The target, a DUF6075 family protein from the Bacillus subtilis group: MYFQNDVHQKNFELICNNRILKAQSDPEYRVAAYILAIPEIHIRSFSDPFLSDGPFLWTVKYEEIQVEGCDDETFTSWQLVYDENGNKINSDEYEKLSSAHKALVDLAANLYNGRNEFNLCDSFSSWSHDSIATFQQALEIRFPETYKRLKDDREKIN

The starting minibinder, 66 residues long: RSEKEKKIAKELAEYVKDRGLDDAYIEVYIDEDGKPNIILRFHGDPEPVLDVAMEAIDYFLEKLKE

Predicted complex (target, then binder):
Amino acid sequence: MYFQNDVHQKNFELICNNRILKAQSDPEYRVAAYILAIPEIHIRSFSDPFLSDGPFLWTVKYEEIQVEGCDDETFTSWQLVYDENGNKINSDEYEKLSSAHKALVDLAANLYNGRNEFNLCDSFSSWSHDSIATFQQALEIRFPETYKRLKDDREKIN
Amino acid sequence: RSEKEKKIAKELAEYVKDRGLDDAYIEVYIDEDGKPNIILRFHGDPEPVLDVAMEAIDYFLEKLKE
């Protein structure tokens, strides 16, 4: 399994064992943990108390609201912040990422739940060999059977 | 971002489009500002999207060596 360095691997083991237990077996959670373990990304996300609920909730801005409950009680809730065009607003922690790391986070969020857009051209414009190797490993983690079949087929033809 | 990498990305987008590899899961276009875009959607059957992604990786790595 490819890791960018020993810290990437250590962070991955910690996330799988302590923060996102489903990442031990579920490919969607496992690829999320793999990317979140990258040191430059991990430092931005590890303090999120909701990481097990949604591995990428920290990437968008939320605001605290007061919601009326039963019997005149109010409670604190959180809702997404939208700009004037109806688009979600990136969090400050996401915006602190380099272009290369933003692209890896976008990839992982897309692989995790299928709703986030991933632009390959933007990614290749910012990625080094380490990021491309990370991309290849992420695809294998998310789709291990399909990735293996395609890799074997490509090697047979060549 | 280097001009070499931007040029390679544009050539890759044109290659994917010329091969007829774009579909509902793989959107390829060059926008009004000349920026290339290849949007990958990992919904449903992952095989066609992975095939394009793996080919794109090989193309990009090979062009970086030149």

The site combined a loop, target Glu117 to Asn119, with a helical surface rich in hydrophobic residues, including Leu120, Phe124, Ile132, Phe135, Leu139 and Phe143. The binder's second strand paired with target Phe118 and Leu120, its second helix covered the hydrophobic surface, and its first helix lay beside Cys121 to Ser125. Residues numbered above 100 are the target's, and all mutations are the binder's.

All structures and outcomes here are a model's predictions, plausible but never measured. Each candidate was built on and compared with the reference, the best design up to that point.

The first candidate was p.Asn37Trp/p.Pro46Ile. Strand residue Asn37 had hydrogen-bonded to target Asn119, and Pro46, in the second helix, had rested on Phe143. In this mutant, predicted binding was preserved, and the reference stayed. Trp37 traded the hydrogen bond for packing, while Ile46 also reached Thr146; gains and losses may have cancelled.

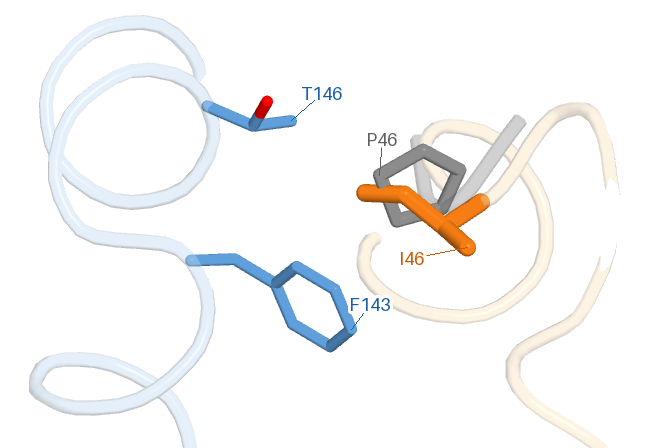
p.Pro46Ile beside target Phe143 and Thr146, with the old side chain gray, the new one orange and target residues blue. Each close-up shows one of several predicted models, with close polar atoms joined by dashes; the text goes by what most predictions agree on, which may be fewer bonds.

The mutation p.Leu50Asp replaced a second-helix leucine lying against target Leu139, Phe143, Thr146 and Leu150. Following it, the modelled complex was far less stable. Asp50 only grazed Thr146, and the binder shifted, probably because a short, charged side chain could not fill this hydrophobic patch.

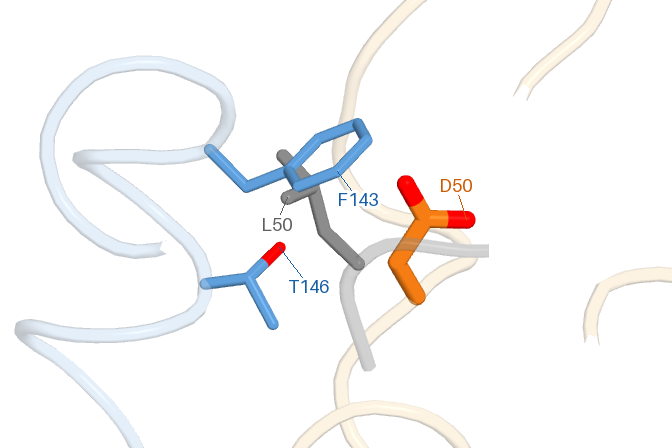
p.Leu50Asp with target Phe143 and Thr146.

Next came p.Arg1Tyr, at a terminus with no persistent target contact. When binding was evaluated, the mutation was predicted to hurt. Tyr1 hydrogen-bonded to Asp122 and the Cys121 and Asp122 backbone, and packed against Ser125, so the contacts did not explain the decline.

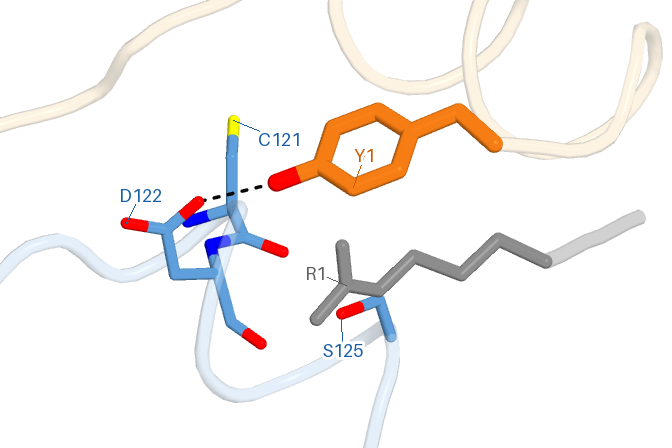
p.Arg1Tyr with target Cys121, Asp122 and Ser125.

In p.Ile39Lys, the strand gave up an isoleucine that touched target Glu117 and Asn119. With lysine in place, the binder appeared in the model to match the reference, which was kept. Lys39 formed a salt bridge with Glu117, perhaps offset by Asn37 and Ile38 losing their hydrogen bonds to Asn119.

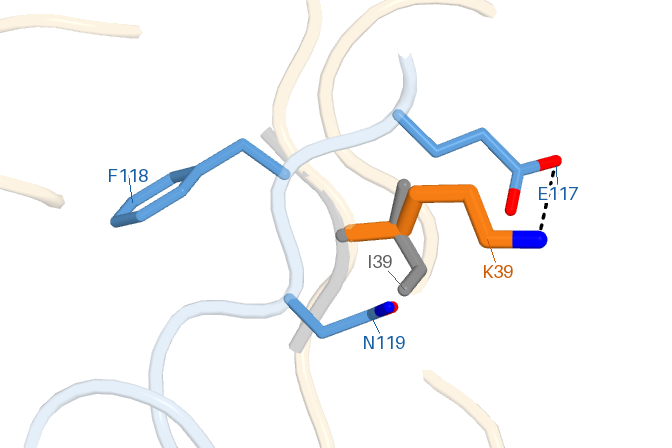
p.Ile39Lys with target Glu117, Phe118 and Asn119.

The neighbouring mutation p.Ile38Met concerned a residue whose backbone bonded to target Asn119 and Leu120 and whose side chain met Leu120 and Cys121. Given methionine, the model expected diminished binding. Met38 held on to Leu120 but lost Asn119 and Cys121, suggesting that a long, unbranched chain fitted less snugly.

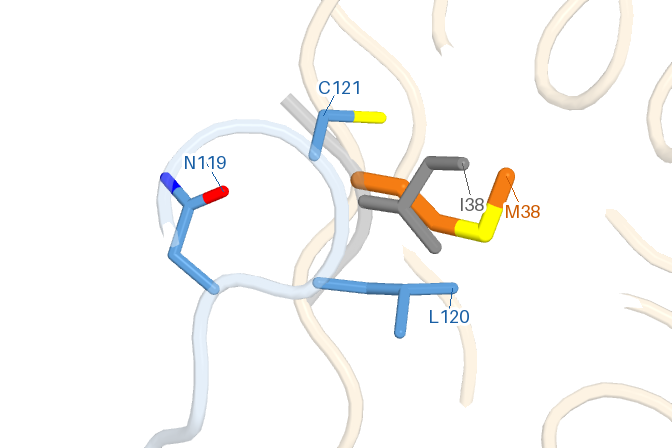
p.Ile38Met with target Asn119, Leu120 and Cys121.

Candidate p.Glu5Ser/p.Lys35His altered first-helix Glu5, which lay against target Ser125, and strand Lys35, which paired with Asp122. The model's output was essentially unaltered binding, and neither mutation was kept. Ser5 still touched Ser125, but His35 made no lasting contact, so that salt bridge seemed dispensable in this combination.

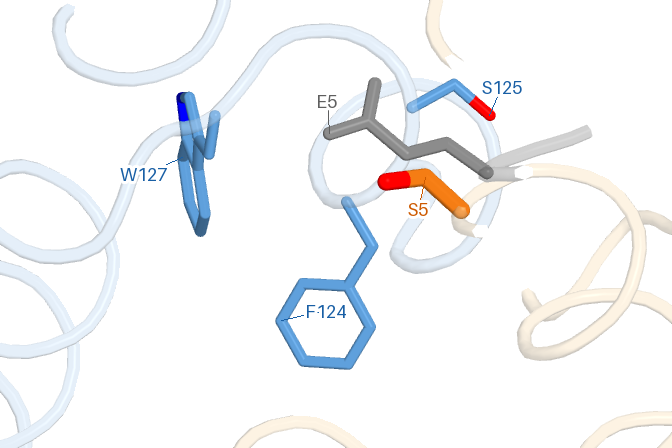
p.Glu5Ser with target Phe124, Ser125 and Trp127.

With p.Ile38Leu, the isoleucine against target Leu120 and Cys121 became its isomer. The mutant's predicted binding was enhanced, and it became the reference. Leu38 made the same contacts, which left the gain unexplained; branching one carbon farther from the backbone may have suited the space better.

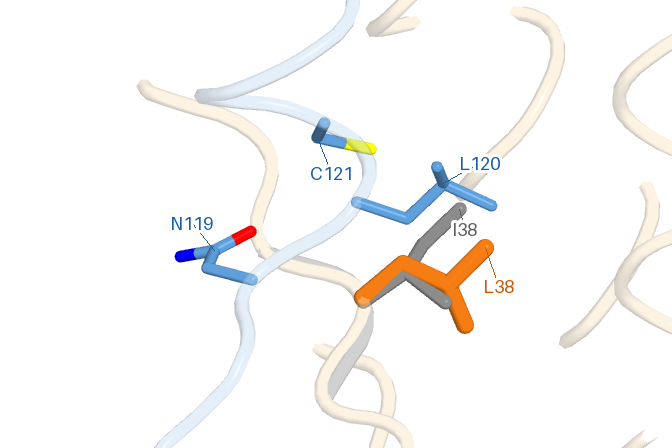
p.Ile38Leu with target Asn119, Leu120 and Cys121.

The mutation p.Ala9Gln enlarged a first-helix residue sitting against target Cys121. The resulting complex was computed to be less stable. Gln9 hydrogen-bonded to Ser125 and the Cys121 backbone, but Pro36 lost Cys121 and Leu38 lost its backbone bond to Asn119. The extra bulk probably disturbed the strand.

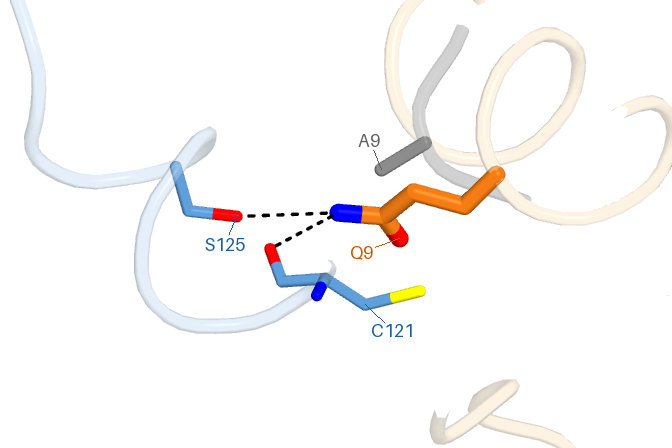
p.Ala9Gln with target Cys121 and Ser125.

Candidate p.Leu50Glu changed the leucine among target Leu139, Phe143, Thr146, Tyr147 and Leu150. On evaluation, it hurt predicted binding severely. The model could not place the binder with confidence. Glutamate's greater length did not rescue what aspartate had lost, pointing to the cost of burying a carboxylate.

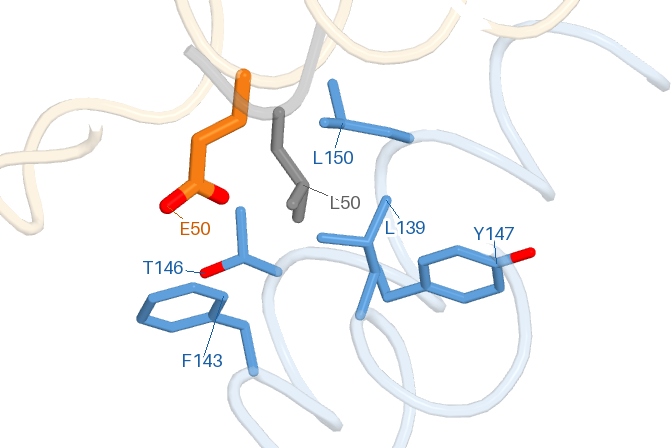
p.Leu50Glu with target Leu139, Phe143, Thr146, Tyr147 and Leu150.

In p.Phe60Ile, the second helix lost a ring that touched target Phe124 and Ile132. So modified, the binder was predicted to roughly equal the reference, and was not adopted. Ile60 kept only Phe124, which binder Glu5, Ile8 and Ala9 now also met in place of Leu12, possibly compensating.

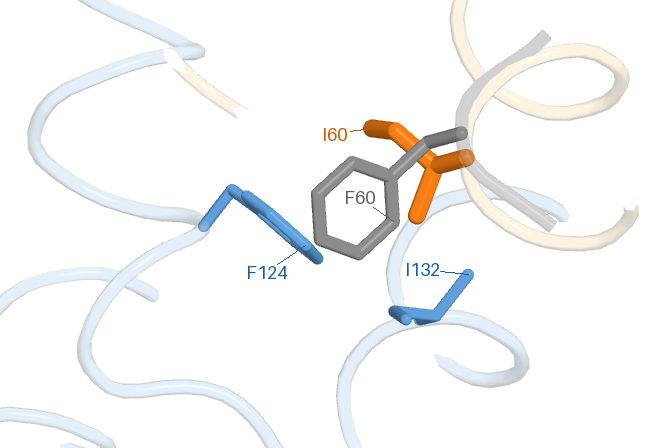
p.Phe60Ile with target Phe124 and Ile132.

Candidate p.Leu38Gln/p.Phe60Tyr added polar groups where Leu38 met target Leu120 and Cys121 and where Phe60 met Phe124 and Ile132. For this pair, the model expected greatly diminished binding. No reliable arrangement emerged. An amide against Leu120 was a plausible cause, although the two mutations could not be separated here.

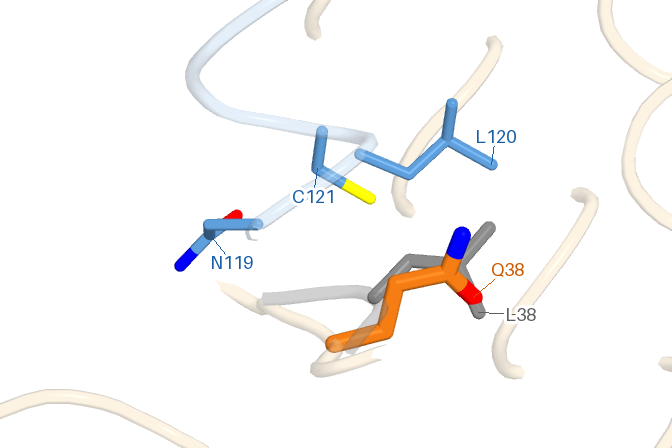
p.Leu38Gln with target Asn119, Leu120 and Cys121.

In p.Pro36Trp/p.Phe60Tyr, the same ring substitution, beside target Phe124 and Ile132, accompanied replacement of a strand proline resting on Cys121. The model returned impaired binding. Tyr60 kept its packing and hydrogen-bonded to the Phe124 and Trp127 backbone, but Trp36 hardly reached Cys121 and Leu38 lost it. Loosening around Cys121 may have been responsible. Since tyrosine allowed a defined complex here, suspicion for the preceding result fell more on Gln38.

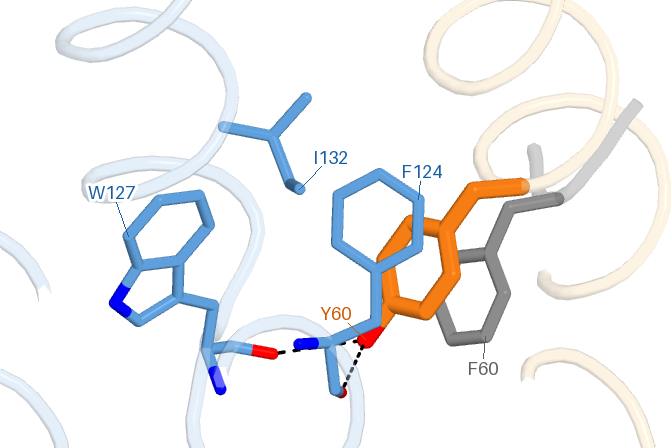
p.Phe60Tyr with target Phe124, Trp127 and Ile132.

Candidate p.Arg1Ala/p.Leu38Phe trimmed the free terminal arginine and enlarged the leucine against target Leu120 and Cys121. This mutant's predicted binding was sharply diminished. Its position on the target was uncertain. The ring was perhaps too large for the space, though a contribution from Ala1 could not be excluded.

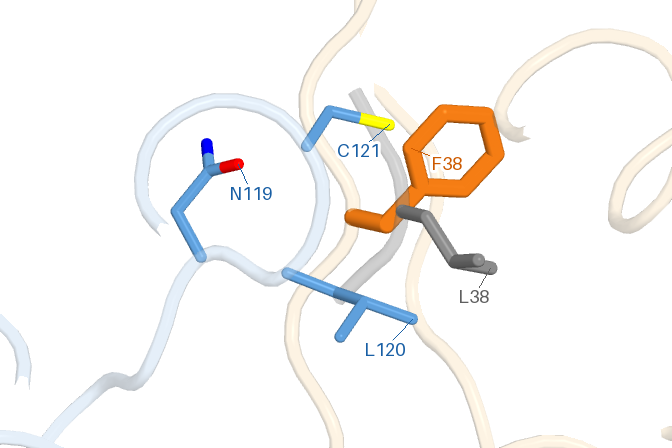
p.Leu38Phe with target Asn119, Leu120 and Cys121.

The mutation p.Leu40Val shortened a strand residue that paired with the target Phe118 backbone and packed against Phe118 and Leu120. After this change, the modelled complex was much less stable. Val40 kept Phe118 and gained a backbone bond to Asn110, but no longer reached Leu120, probably leaving a hydrophobic gap.

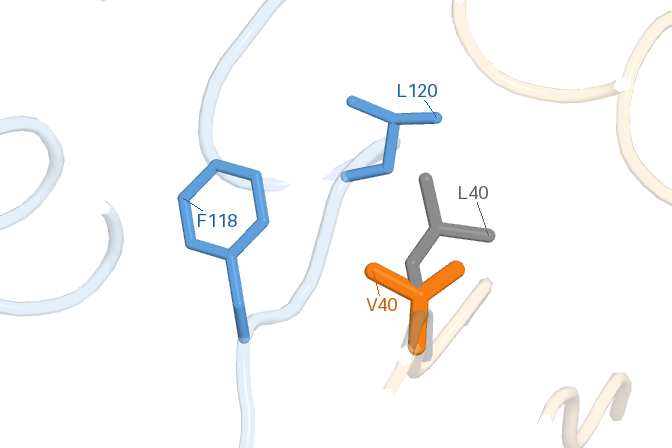
p.Leu40Val with target Phe118 and Leu120.

In p.Ala53Gly, the second helix lost a methyl group that only brushed target Phe135 and Leu139. Evaluation predicted that this hurt binding badly. Gly53 brushed the same residues, so contacts offered little explanation; glycine may have destabilised the helix or left a cavity.

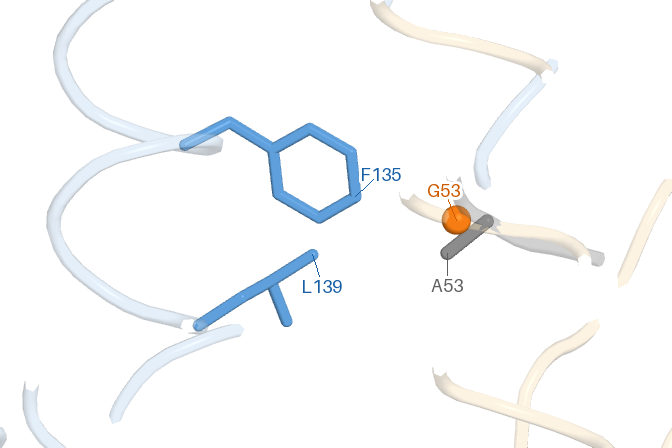
p.Ala53Gly with target Phe135 and Leu139.

The mutation p.Glu5Lys reversed the charge of a first-helix residue that, in this reference, scarcely touched target Ser125. With lysine in place, the binder was predicted to outbind the reference, and replaced it. Lys5 packed against Ser125 and hydrogen-bonded to the Trp127 backbone. Its long chain apparently delivered a donor to a carbonyl that glutamate could not satisfy and serine had not reached.

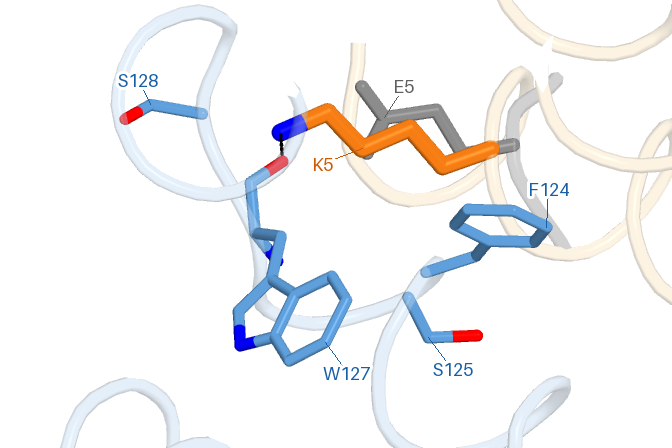
p.Glu5Lys with target Phe124, Ser125, Trp127 and Ser128.

Candidate p.Met54Phe/p.Ile57Thr changed two second-helix residues: Met54 lay against target Tyr147, Leu150, Lys151 and Arg154, and Ile57 against Phe135 and Gln136. Given both, the model expected improved binding, making this the reference. Phe54 retained Tyr147, Leu150 and Arg154, and Thr57 only Gln136. A rigid ring may have suited the tyrosine and arginine, and threonine the polar glutamine, but neither mutation was tested alone.

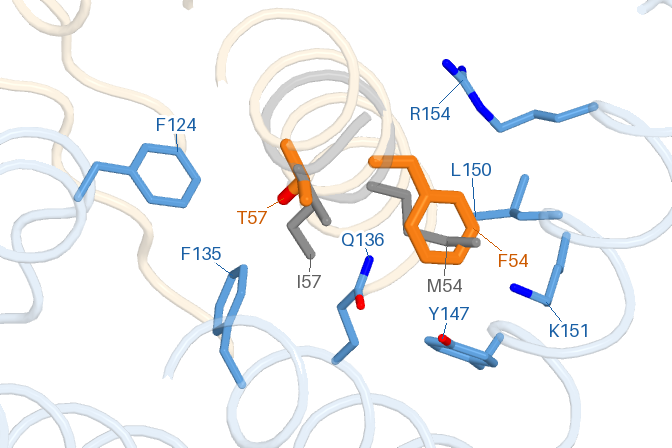
p.Met54Phe/p.Ile57Thr with target Phe135, Gln136, Tyr147, Leu150 and Arg154.

The mutation p.Ile26Val shortened a first-strand residue with no consistent target contact. The model reported about the same binding, and isoleucine stayed. Val26 likewise remained clear of the target, so the missing methyl presumably mattered little.

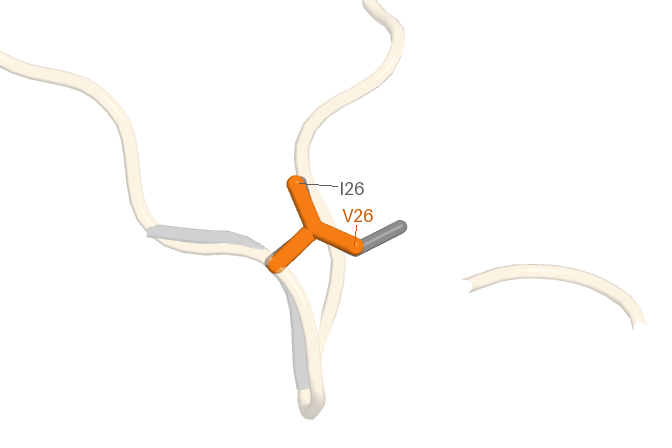
p.Ile26Val, with no target residue near enough to draw.

The best design carried p.Glu5Lys/p.Ile38Leu/p.Met54Phe/p.Ile57Thr. It was predicted to bind far better than the start, with a confidently modelled interface.

Its sequence: RSEKKKKIAKELAEYVKDRGLDDAYIEVYIDEDGKPNLILRFHGDPEPVLDVAFEATDYFLEKLKE

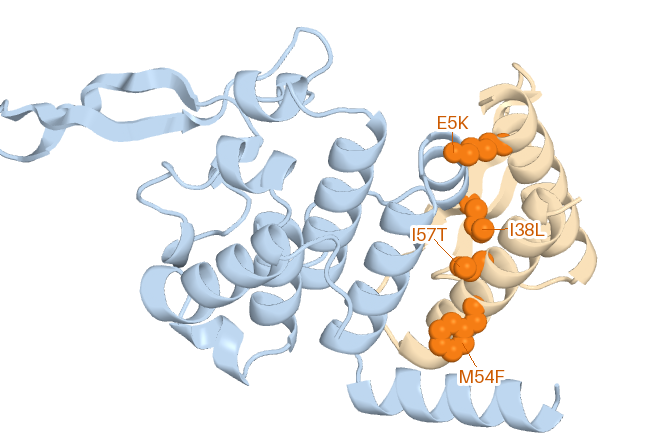
The final complex, target pale blue and binder pale orange, with side chains that differ from the start as orange spheres.

For this target, the predictions favored a binder strand paired with Phe118 and Leu120, with closely fitted aliphatic side chains. Leucine did best at 38, ahead of isoleucine and methionine, and candidates with glutamine or phenylalanine there fared very poorly. Position 40 needed leucine's reach to Leu120. The second helix wanted a hydrophobic residue at 50, against Leu139 and Phe143, and alanine over glycine at 53, while phenylalanine at 54 and threonine at 57 were favored as a pair. Position 60 accepted either phenylalanine or isoleucine. In the first helix, the model preferred lysine at 5, reaching the Trp127 backbone, and a small residue at 9.

The predictions argued against carboxylates at 50, shortening 40 or 53, and added bulk near target Cys121. New hydrogen bonds or salt bridges did not by themselves improve modelled binding, and seemed most useful when the strand pairing and hydrophobic packing stayed intact.